# A minibinder against the acetylase RimI

The starting design is an 88-residue helical minibinder that sits on bacterial RimI, the acetylase of ribosomal protein S18. All structures here are computed, and every effect on binding is a judgement drawn from a modelled interface, not a measurement.

Target sequence: MIIRRAENKDIPRVLELLSQVLEIHAAIRPDIFVSGTTKYTMEDLQEIFADDQRPVYVAVDENDSPIGYAFCQIKKQPFTTTMIPFTSMFIDDLCVDENARGQKIGKSLFEFVSGEARRLGCYELTLNVWEGNDSAEKFYRAMGFKNKETQMEYIL

Starting binder: VSFDSSADELADYLRKSPPREASAFLRRYLAAFDADEDPSPAEGKKLFRLLIELLRGYNADPNAPEDPDARAGRREYINAASEIFGFN

The predicted pose of the binder on its target:
Amino acid sequence: MIIRRAENKDIPRVLELLSQVLEIHAAIRPDIFVSGTTKYTMEDLQEIFADDQRPVYVAVDENDSPIGYAFCQIKKQPFTTTMIPFTSMFIDDLCVDENARGQKIGKSLFEFVSGEARRLGCYELTLNVWEGNDSAEKFYRAMGFKNKETQMEYIL
Amino acid sequence: VSFDSSADELADYLRKSPPREASAFLRRYLAAFDADEDPSPAEGKKLFRLLIELLRGYNADPNAPEDPDARAGRREYINAASEIFGFN
Repeated sequence: MIIRRAENKDIPRVLELLSQVLEIHAAIRPDIFVSGTTKYTMEDLQEIFADDQRPVYVAVDENDSPIGYAFCQIKKQPFTTTMIPFTSMFIDDLCVDENARGQKIGKSLFEFVSGEARRLGCYELTLNVWEGNDSAEKFYRAMGFKNKETQMEYIL
Repeated sequence: VSFDSSADELADYLRKSPPREASAFLRRYLAAFDADEDPSPAEGKKLFRLLIELLRGYNADPNAPEDPDARAGRREYINAASEIFGFN
């Protein structure tokens, strides 16, 4: 298993993985996500993969085929008048295709992203975990994450 | 039904079972993978479809949100999917 930046040749396989994740989210929150839709077009991924401010990393198997990804964004502070001007690496979407048990691909992807964030001078890593996903929360707490803020919803 | 049953057979069995019993079966089913090795690609696809169908079954039942056992089962389905396919 190798972890590298995503390239345009990876797009078909990355689209398959994105579709799997969408179907999971649509099954959990059908009031928010629409089954059978797609987050990114091929053209969107071409732009994203070329953008160093939105690095995408893939874990690839022995055939150089993606089996996991991490969509990341380098973010600046929203208020420069009141905030220390550091950057954050936001992990927008991290997914593995392999069954979870013995592969540990998620940990390897996270460690690679963490190393990249340090190399790029980021102060912190950030991410969101959907409500009810205790396994992801435990995983990221074991990696060293602590709560920064909580987003809450009130459905009208 | 058995662990070798089709995804449709397993999903149907679990949907017809009381939520506590369905959750206990799912935990045993998942534990069979924990002890040995990663599921094969075919087993992974079977489990993916099973979990999607179970979550959709919850969504289709207007009484499920008011049933504590059904809510607990849904939470278990979410976490099974997260452990196997990895998502946040």

The binder's helix 3 lies along the target helix bearing Glu23, Ile24 and Ala27. Its helix 4 meets the target's polar stretch from Glu131 to Ser135, and its tail, Phe85 to Asn88, reaches the target's Ile24, Val96 and Trp130.

Every substitution is made in the binder, on the best design so far, called the current lead. Only a design that improves on the lead is carried forward.

## Helix 3 and its neighbours

Problem: Should a design with tyrosine in place of Phe33, isoleucine in place of Asp34, aspartate in place of Gly44 and valine in place of Ile52 be expected to gain binding?

Solution: No, it is predicted to lose heavily, and no reliable placement emerges. In the lead, Phe33 and Asp34 of helix 2 graze the target's Arg101. On helix 3, Gly44 grazes the target's Asn99 and Ile52 rests against its Ile24 and Ala27. Aspartate near the target's acidic Asp97 and Glu98 may be repelled, but four changes obscure the cause.

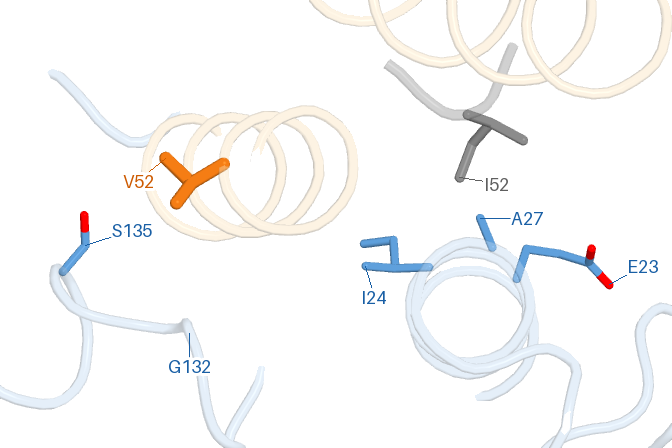
Valine in place of Ile52, overlaid on the lead's pose near target Ile24 and Ala27, with the old side chain gray, the new one orange and target residues blue. Throughout, dashed lines are the polar contacts of just the one model drawn; a bond that most other predictions lack is treated as absent in the text.

Problem: Would valine in place of Ile52, alone, tighten or loosen the grip on the target?

Solution: Likely neither, by the prediction. One carbon shorter, valine gives up the target's Ile24 and only brushes Ala27. That packing seems dispensable, so valine alone does not account for the previous loss.

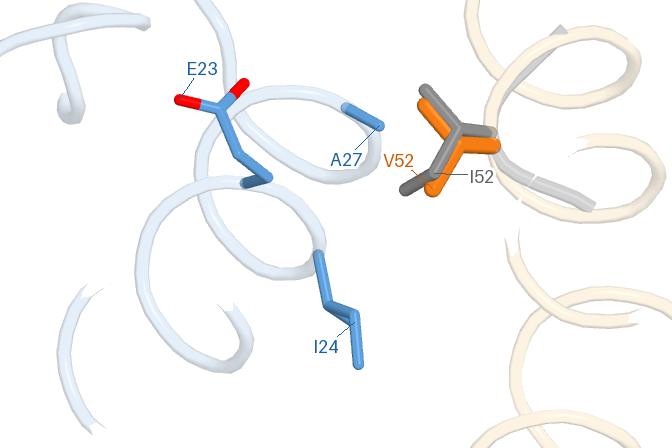
Valine in place of Ile52, beside target Glu23, Ile24 and Ala27.

Problem: With leucine in place of Pro39, methionine in place of Leu55, valine in place of Arg74 and methionine in place of Ile78, does the design bind less well than the current lead?

Solution: Yes, far less well in the model, which cannot place it confidently. In the lead, Pro39, in a loop, grazes the target's Asn99. The other three converge on the target's Ile28: Leu55 from helix 3 and Ile78 from helix 4 press against it, while Arg74 hydrogen-bonds to its backbone. Valine's side chain cannot make that bond, and flexible methionines may fit less snugly.

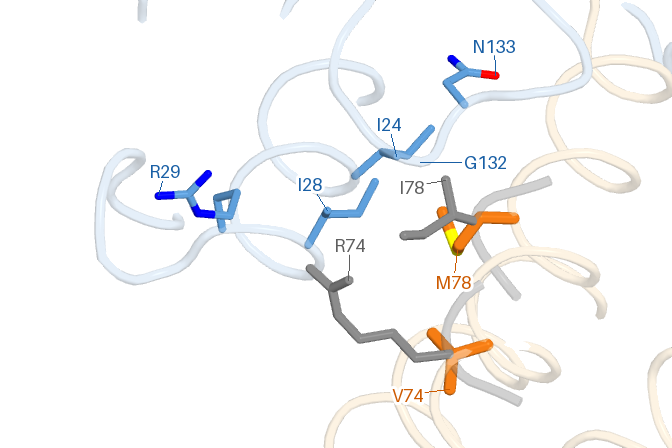
Methionine in place of Ile78 and valine in place of Arg74, overlaid on the lead's pose near target Ile28 and Asn133.

Problem: Does leucine in place of Phe48, on helix 3, render the binder less effective?

Solution: No, it is predicted to be about equally effective. Leucine keeps the ring's contacts with the target's Gln20 and Ile24 but drops Glu23. The binder's Lys45 picks up the target's Glu98, while its Ile52 loses Ala27. A nonaromatic hydrophobic side chain apparently suffices.

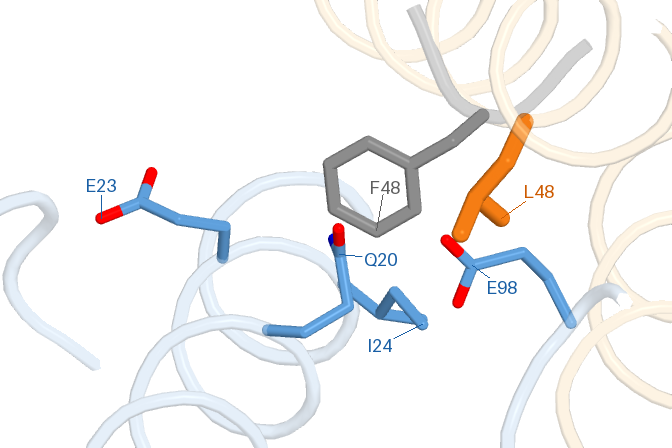
Leucine in place of Phe48, with target Gln20, Glu23 and Ile24.

## Helix 4 and the tail

Problem: Is binding preserved, improved or reduced with aspartate in place of Ala35 and leucine in place of Ile84?

Solution: Improved, the prediction says, and this becomes the current lead. Position 35, in helix 2, grazes the target's Arg101 before and after. At the end of helix 4, Leu84 brushes the target's Asp97, Ala100 and Gly102, where isoleucine brushed Glu98. Such light contacts do not explain the gain, though aspartate may complement the arginine's charge and leucine generally suits helices.

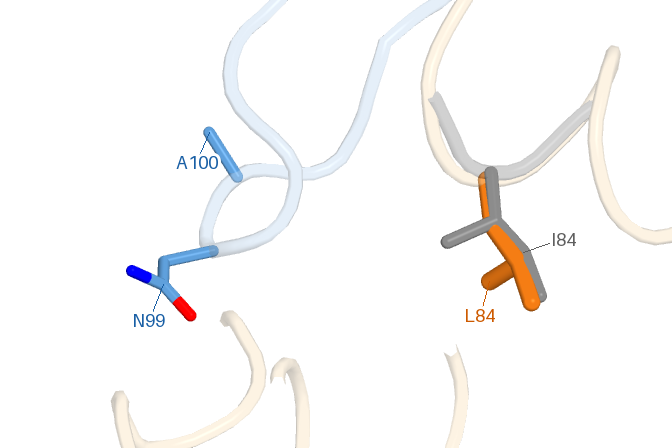
Leucine in place of Ile84, near target Asn99 and Ala100.

Problem: Do tyrosine in place of Arg74 and tryptophan in place of Phe87 make a gain-of-binding design?

Solution: No, predicted binding falls sharply, with no dependable pose. In the lead, Phe87 nestles against the target's Ile24, His25 and Ile28, and its backbone bonds to Asn133. Tryptophan may be too bulky there, or tyrosine may miss Arg74's bond to the target's Ile28 backbone.

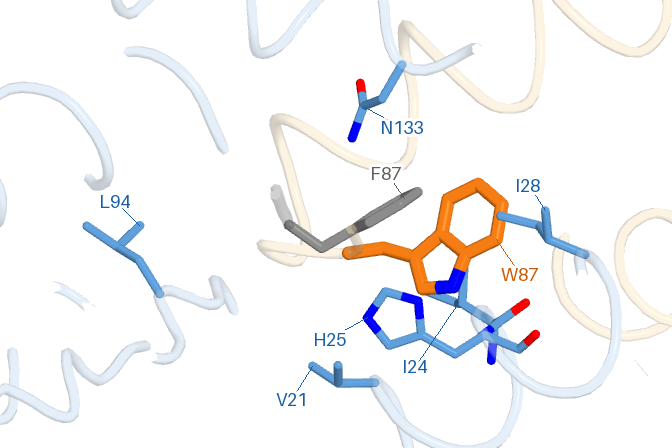
Tryptophan in place of Phe87, overlaid on the lead's pose among target Ile24, His25 and Ile28.

Problem: Would histidine in place of Glu83, on helix 4, tighten or loosen the grip?

Solution: Loosen it, according to the model. In this lead, glutamate only skims the target's Gly102 and Ser135, and histidine still skims Ser135. The contacts say little about why, but the position may prefer a negative charge.

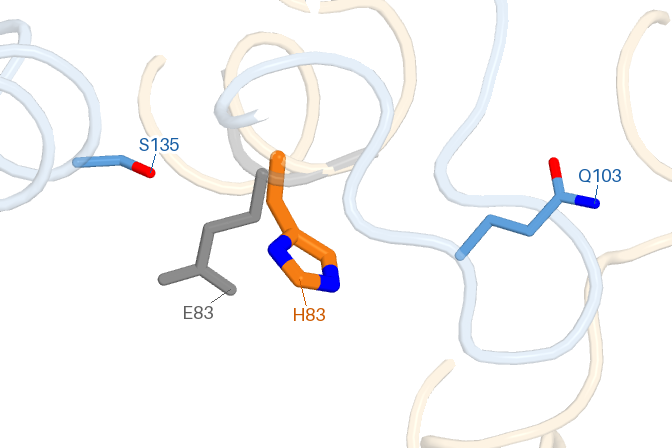
Histidine in place of Glu83, near target Gln103 and Ser135.

Problem: Does a design with methionine in place of Pro39, isoleucine in place of Arg75, serine in place of Leu84 and glutamine in place of Phe87 bind less well than the current lead?

Solution: Yes, it is predicted to bind much less well, and its position is uncertain. Pro39 and Leu84 touch the target only lightly in the lead, but Arg75, on helix 4, forms salt bridges with the target's Glu131 and Asp134. Isoleucine cannot pair with those acids, and glutamine puts a polar group on Phe87's largely hydrophobic site. Either could contribute.

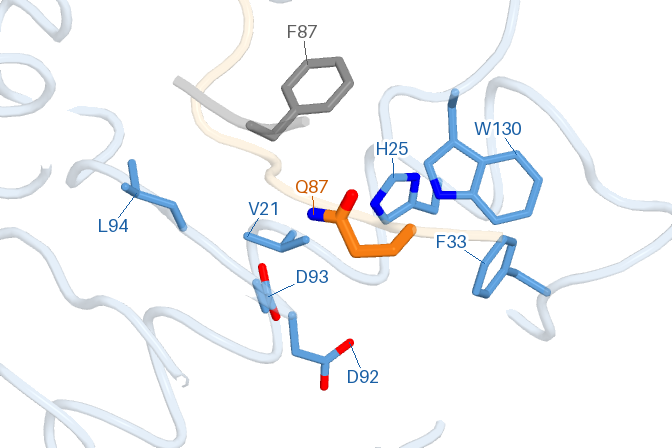
Glutamine in place of Phe87, overlaid on the lead's pose near target Val21, His25 and Leu94.

## The target's polar loops

Problem: Does arginine in place of Gly44, on helix 3, render the binder less effective?

Solution: No, it is computed to be more effective and becomes the current lead. Glycine hardly reaches the target's Glu98 and Asn99, whereas arginine forms a salt bridge with Asp97 and lies against Glu98. A long, positive side chain plausibly suits this acidic loop. Meanwhile, the binder's Phe87 gains the target's Val21, and its Phe85 loses a backbone bond to Val96.

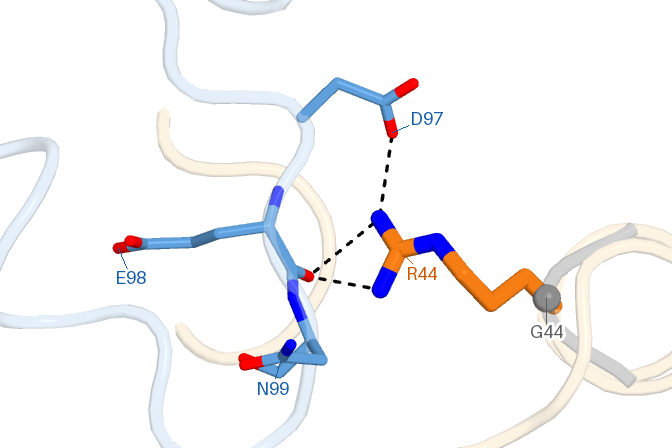
Arginine in place of Gly44, with target Asp97, Glu98 and Asn99.

Problem: Is binding preserved, improved or reduced with leucine in place of Ala81 and aspartate in place of Glu83, both on helix 4?

Solution: Greatly reduced in the prediction, leaving no trustworthy pose. In the lead, Ala81 just reaches the target's Ile24, and Glu83 now hydrogen-bonds to its Ser135. Leucine might crowd the interface, or the shorter acid might fall short of the serine. This pair cannot tell those explanations apart.

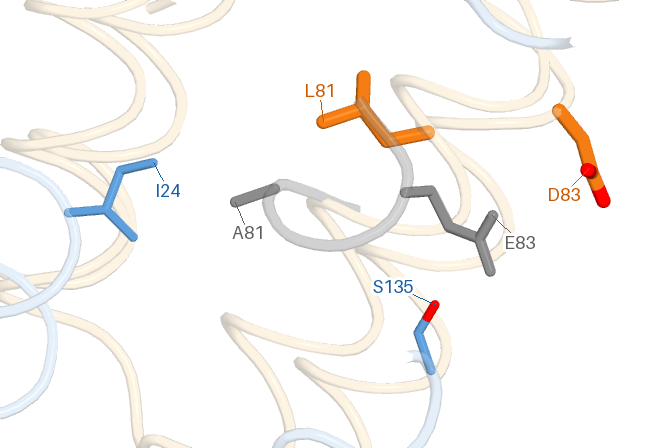
Aspartate in place of Glu83 and leucine in place of Ala81, overlaid on the lead's pose near target Ser135 and Ile24.

Problem: Should aspartate in place of Asn79, with leucine in place of Ala81, count as a gain of binding?

Solution: No, a large loss is predicted, again without a settled pose. In the lead, Asn79 on helix 4 hydrogen-bonds to the backbone of the target's Gly132, Asp134 and Ser135, and to the Asp134 side chain. Aspartate lacks the amide's donor group and would face another acid. Leu81 is also suspect, having appeared in consecutive losses.

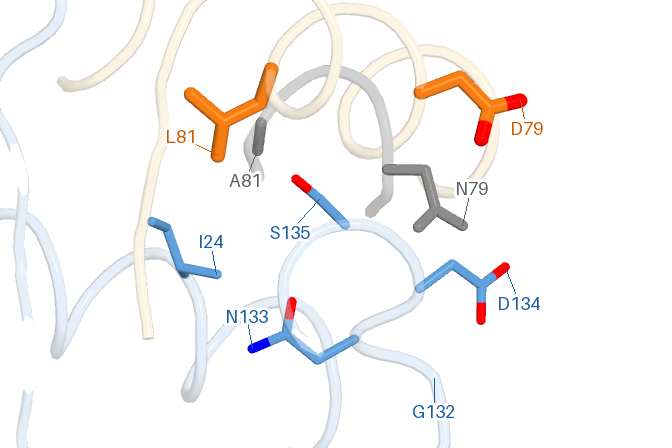
Aspartate in place of Asn79 and leucine in place of Ala81, with target Ile24 and Gly132 to Ser135.

Problem: Would tryptophan in place of Asp38, histidine in place of Arg75, valine in place of Glu83 and isoleucine in place of Gly86 tighten or loosen the grip?

Solution: Loosen it greatly, by the model, which finds no convincing placement. The substitutions endanger the loop residue Asp38's hydrogen bond to the target's Asn99, Arg75's salt bridges and Glu83's bond to Ser135. They also add bulk where the tail's Gly86 pairs with the target's Val96 backbone. None can be singled out.

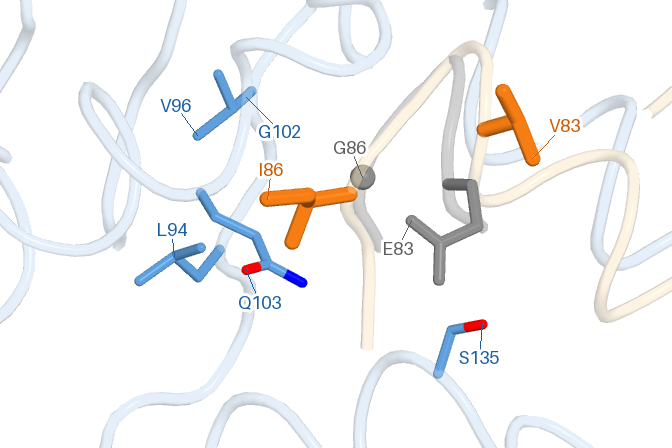
Isoleucine in place of Gly86 and valine in place of Glu83, with target Leu94, Val96 and Ser135.

## The binder's C-terminal end

Problem: With isoleucine in place of Arg15, leucine in place of Gly73, aspartate in place of Glu83 and leucine in place of Gly86, does the design bind less well than the current lead?

Solution: No, it is predicted to bind better and takes over as the lead. Positions 15 and 73, in helices 1 and 4, make no lasting target contact before or after. Asp83 keeps the bond to the target's Ser135, which points to Leu81 as the trouble in their earlier pairing.

Leu86 retains glycine's backbone bond to the target's Val96 and adds packing against Leu94, Val96, Ala136 and Phe139. The binder's Phe85 gains the target's Leu17, Val21 and Cys95. Against that, Arg44 loses its salt bridge, Phe87 its Val21 contact and Asn88 a bond to the target's Leu94 backbone. Burying more hydrophobic surface is a plausible reason for the gain, though Leu86 is never tested alone.

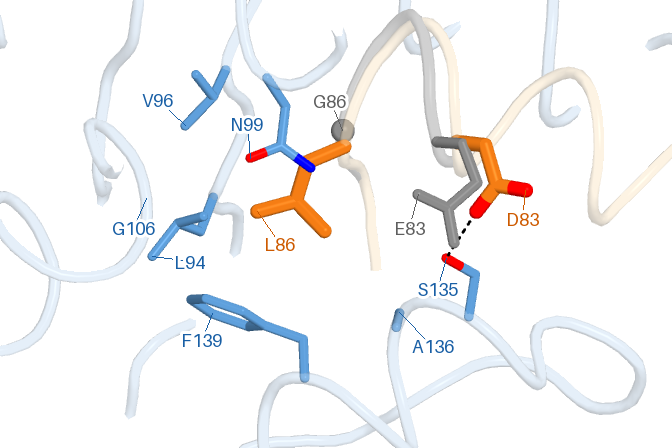
Leucine in place of Gly86 and aspartate in place of Glu83, with target Leu94, Val96, Ser135, Ala136 and Phe139.

Problem: Do glutamate in place of Asp38, valine in place of Ile52, phenylalanine in place of Arg74 and valine in place of Leu84 render the binder less effective?

Solution: Yes, far less effective in the prediction, with no reliable pose. In this lead, Asp38 has no stable target contact and Leu84 only grazes the target's Asp97. Val52 alone was neutral earlier. Suspicion falls on losing Arg74's bond to the target's Ile28 backbone, although valine could also unsettle the end of helix 4.

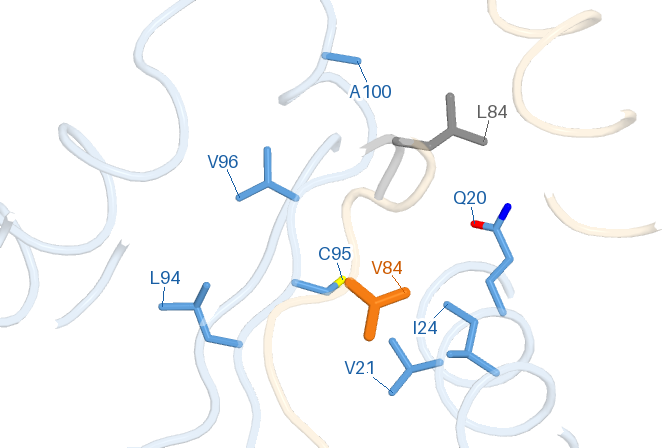
Valine in place of Leu84, overlaid on the lead's pose near target Cys95, Val96 and Ala100.

Problem: Is binding preserved, improved or reduced with threonine in place of Asp83 and glutamate in place of Phe87?

Solution: Sharply reduced, as modelled, and the placement is unresolved. Glutamate would put a charge where the ring covers the target's Ile24, His25, Ile28 and Asn133, which is probably costly. Threonine may also fail to keep Asp83's bond to the target's Ser135.

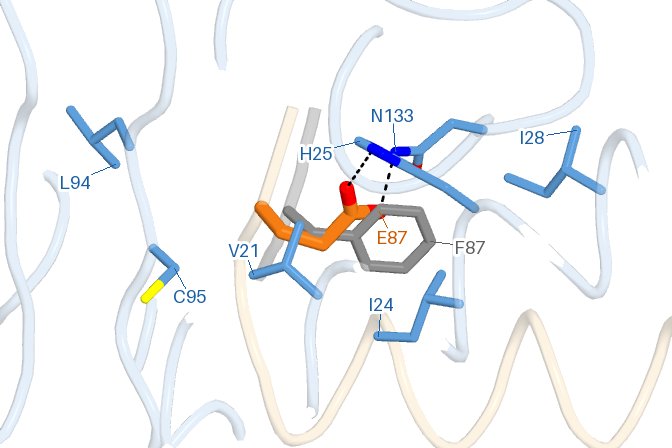
Glutamate in place of Phe87, among target Ile24, His25, Ile28 and Asn133.

Problem: Is a design with aspartate in place of Asn79 and methionine in place of Leu84 a gain-of-binding variant?

Solution: No, it is predicted to lose binding. Asp79 keeps none of asparagine's bonds to the target. Nearby, the binder's Arg75 loses the target's Glu131 and Gly132, and its Ile78 loses Asn133. Met84 gains a backbone bond to the target's Glu98, and the tail adds contacts, but these apparently cannot compensate. Repulsion between Asp79 and the target's Asp134 is a reasonable inference.

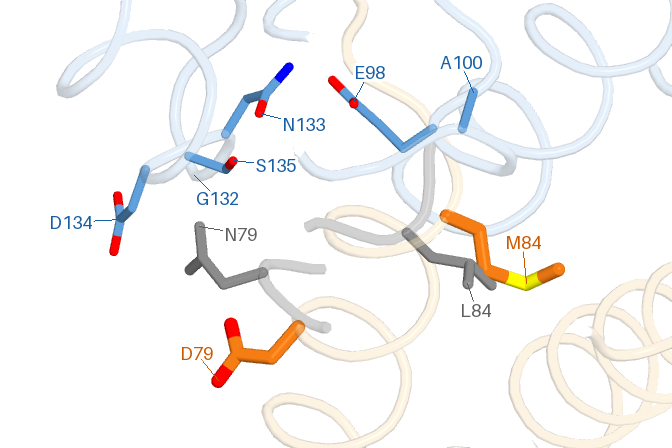
Aspartate in place of Asn79 and methionine in place of Leu84, with target Glu98 and Gly132 to Ser135.

## The whole interface

The best design carries Ile15, Asp35, Arg44, Leu73, Asp83, Leu84 and Leu86. Its interface is confidently modelled, and its predicted binding is far better than the starting design's.

Final binder: VSFDSSADELADYLIKSPPREASAFLRRYLAAFDDDEDPSPAERKKLFRLLIELLRGYNADPNAPEDPDARALRREYINAASDLFLFN

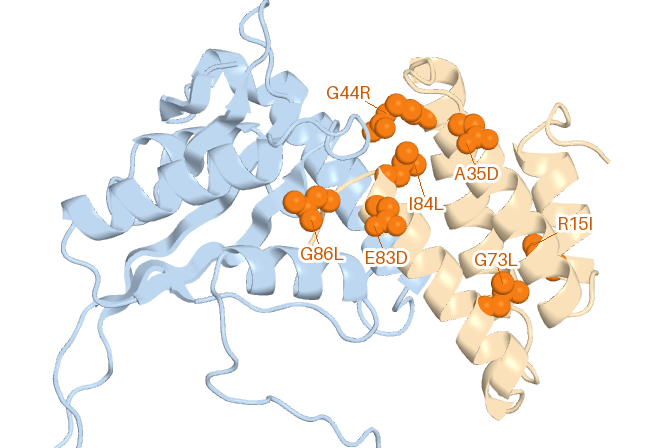
The final complex, target pale blue and binder pale orange, with side chains that differ from the start as orange spheres.

The predictions favor a hydrophobic binder tail: Phe85 against the target's Leu17, Val21 and Cys95, Leu86 against its Leu94, Val96 and Phe139, and Phe87 against its Ile24, His25 and Ile28. The binder's Asn88 adds hydrogen bonds to the target's Trp130 and Tyr140.

On helix 4, they favor Arg74 for the target's Ile28 backbone, Arg75 for its Glu131 and Asp134, a neutral amide at 79 and an acid at 83 for its Ser135. Helix 3 tolerates smaller hydrophobic residues at 48 or 52 and benefits from arginine at 44, although that salt bridge does not persist.

The predictions argue against histidine at 83 and, on evidence from combined substitutions only, against aspartate at 79, leucine at 81 and replacing Arg74, Arg75 or Phe87.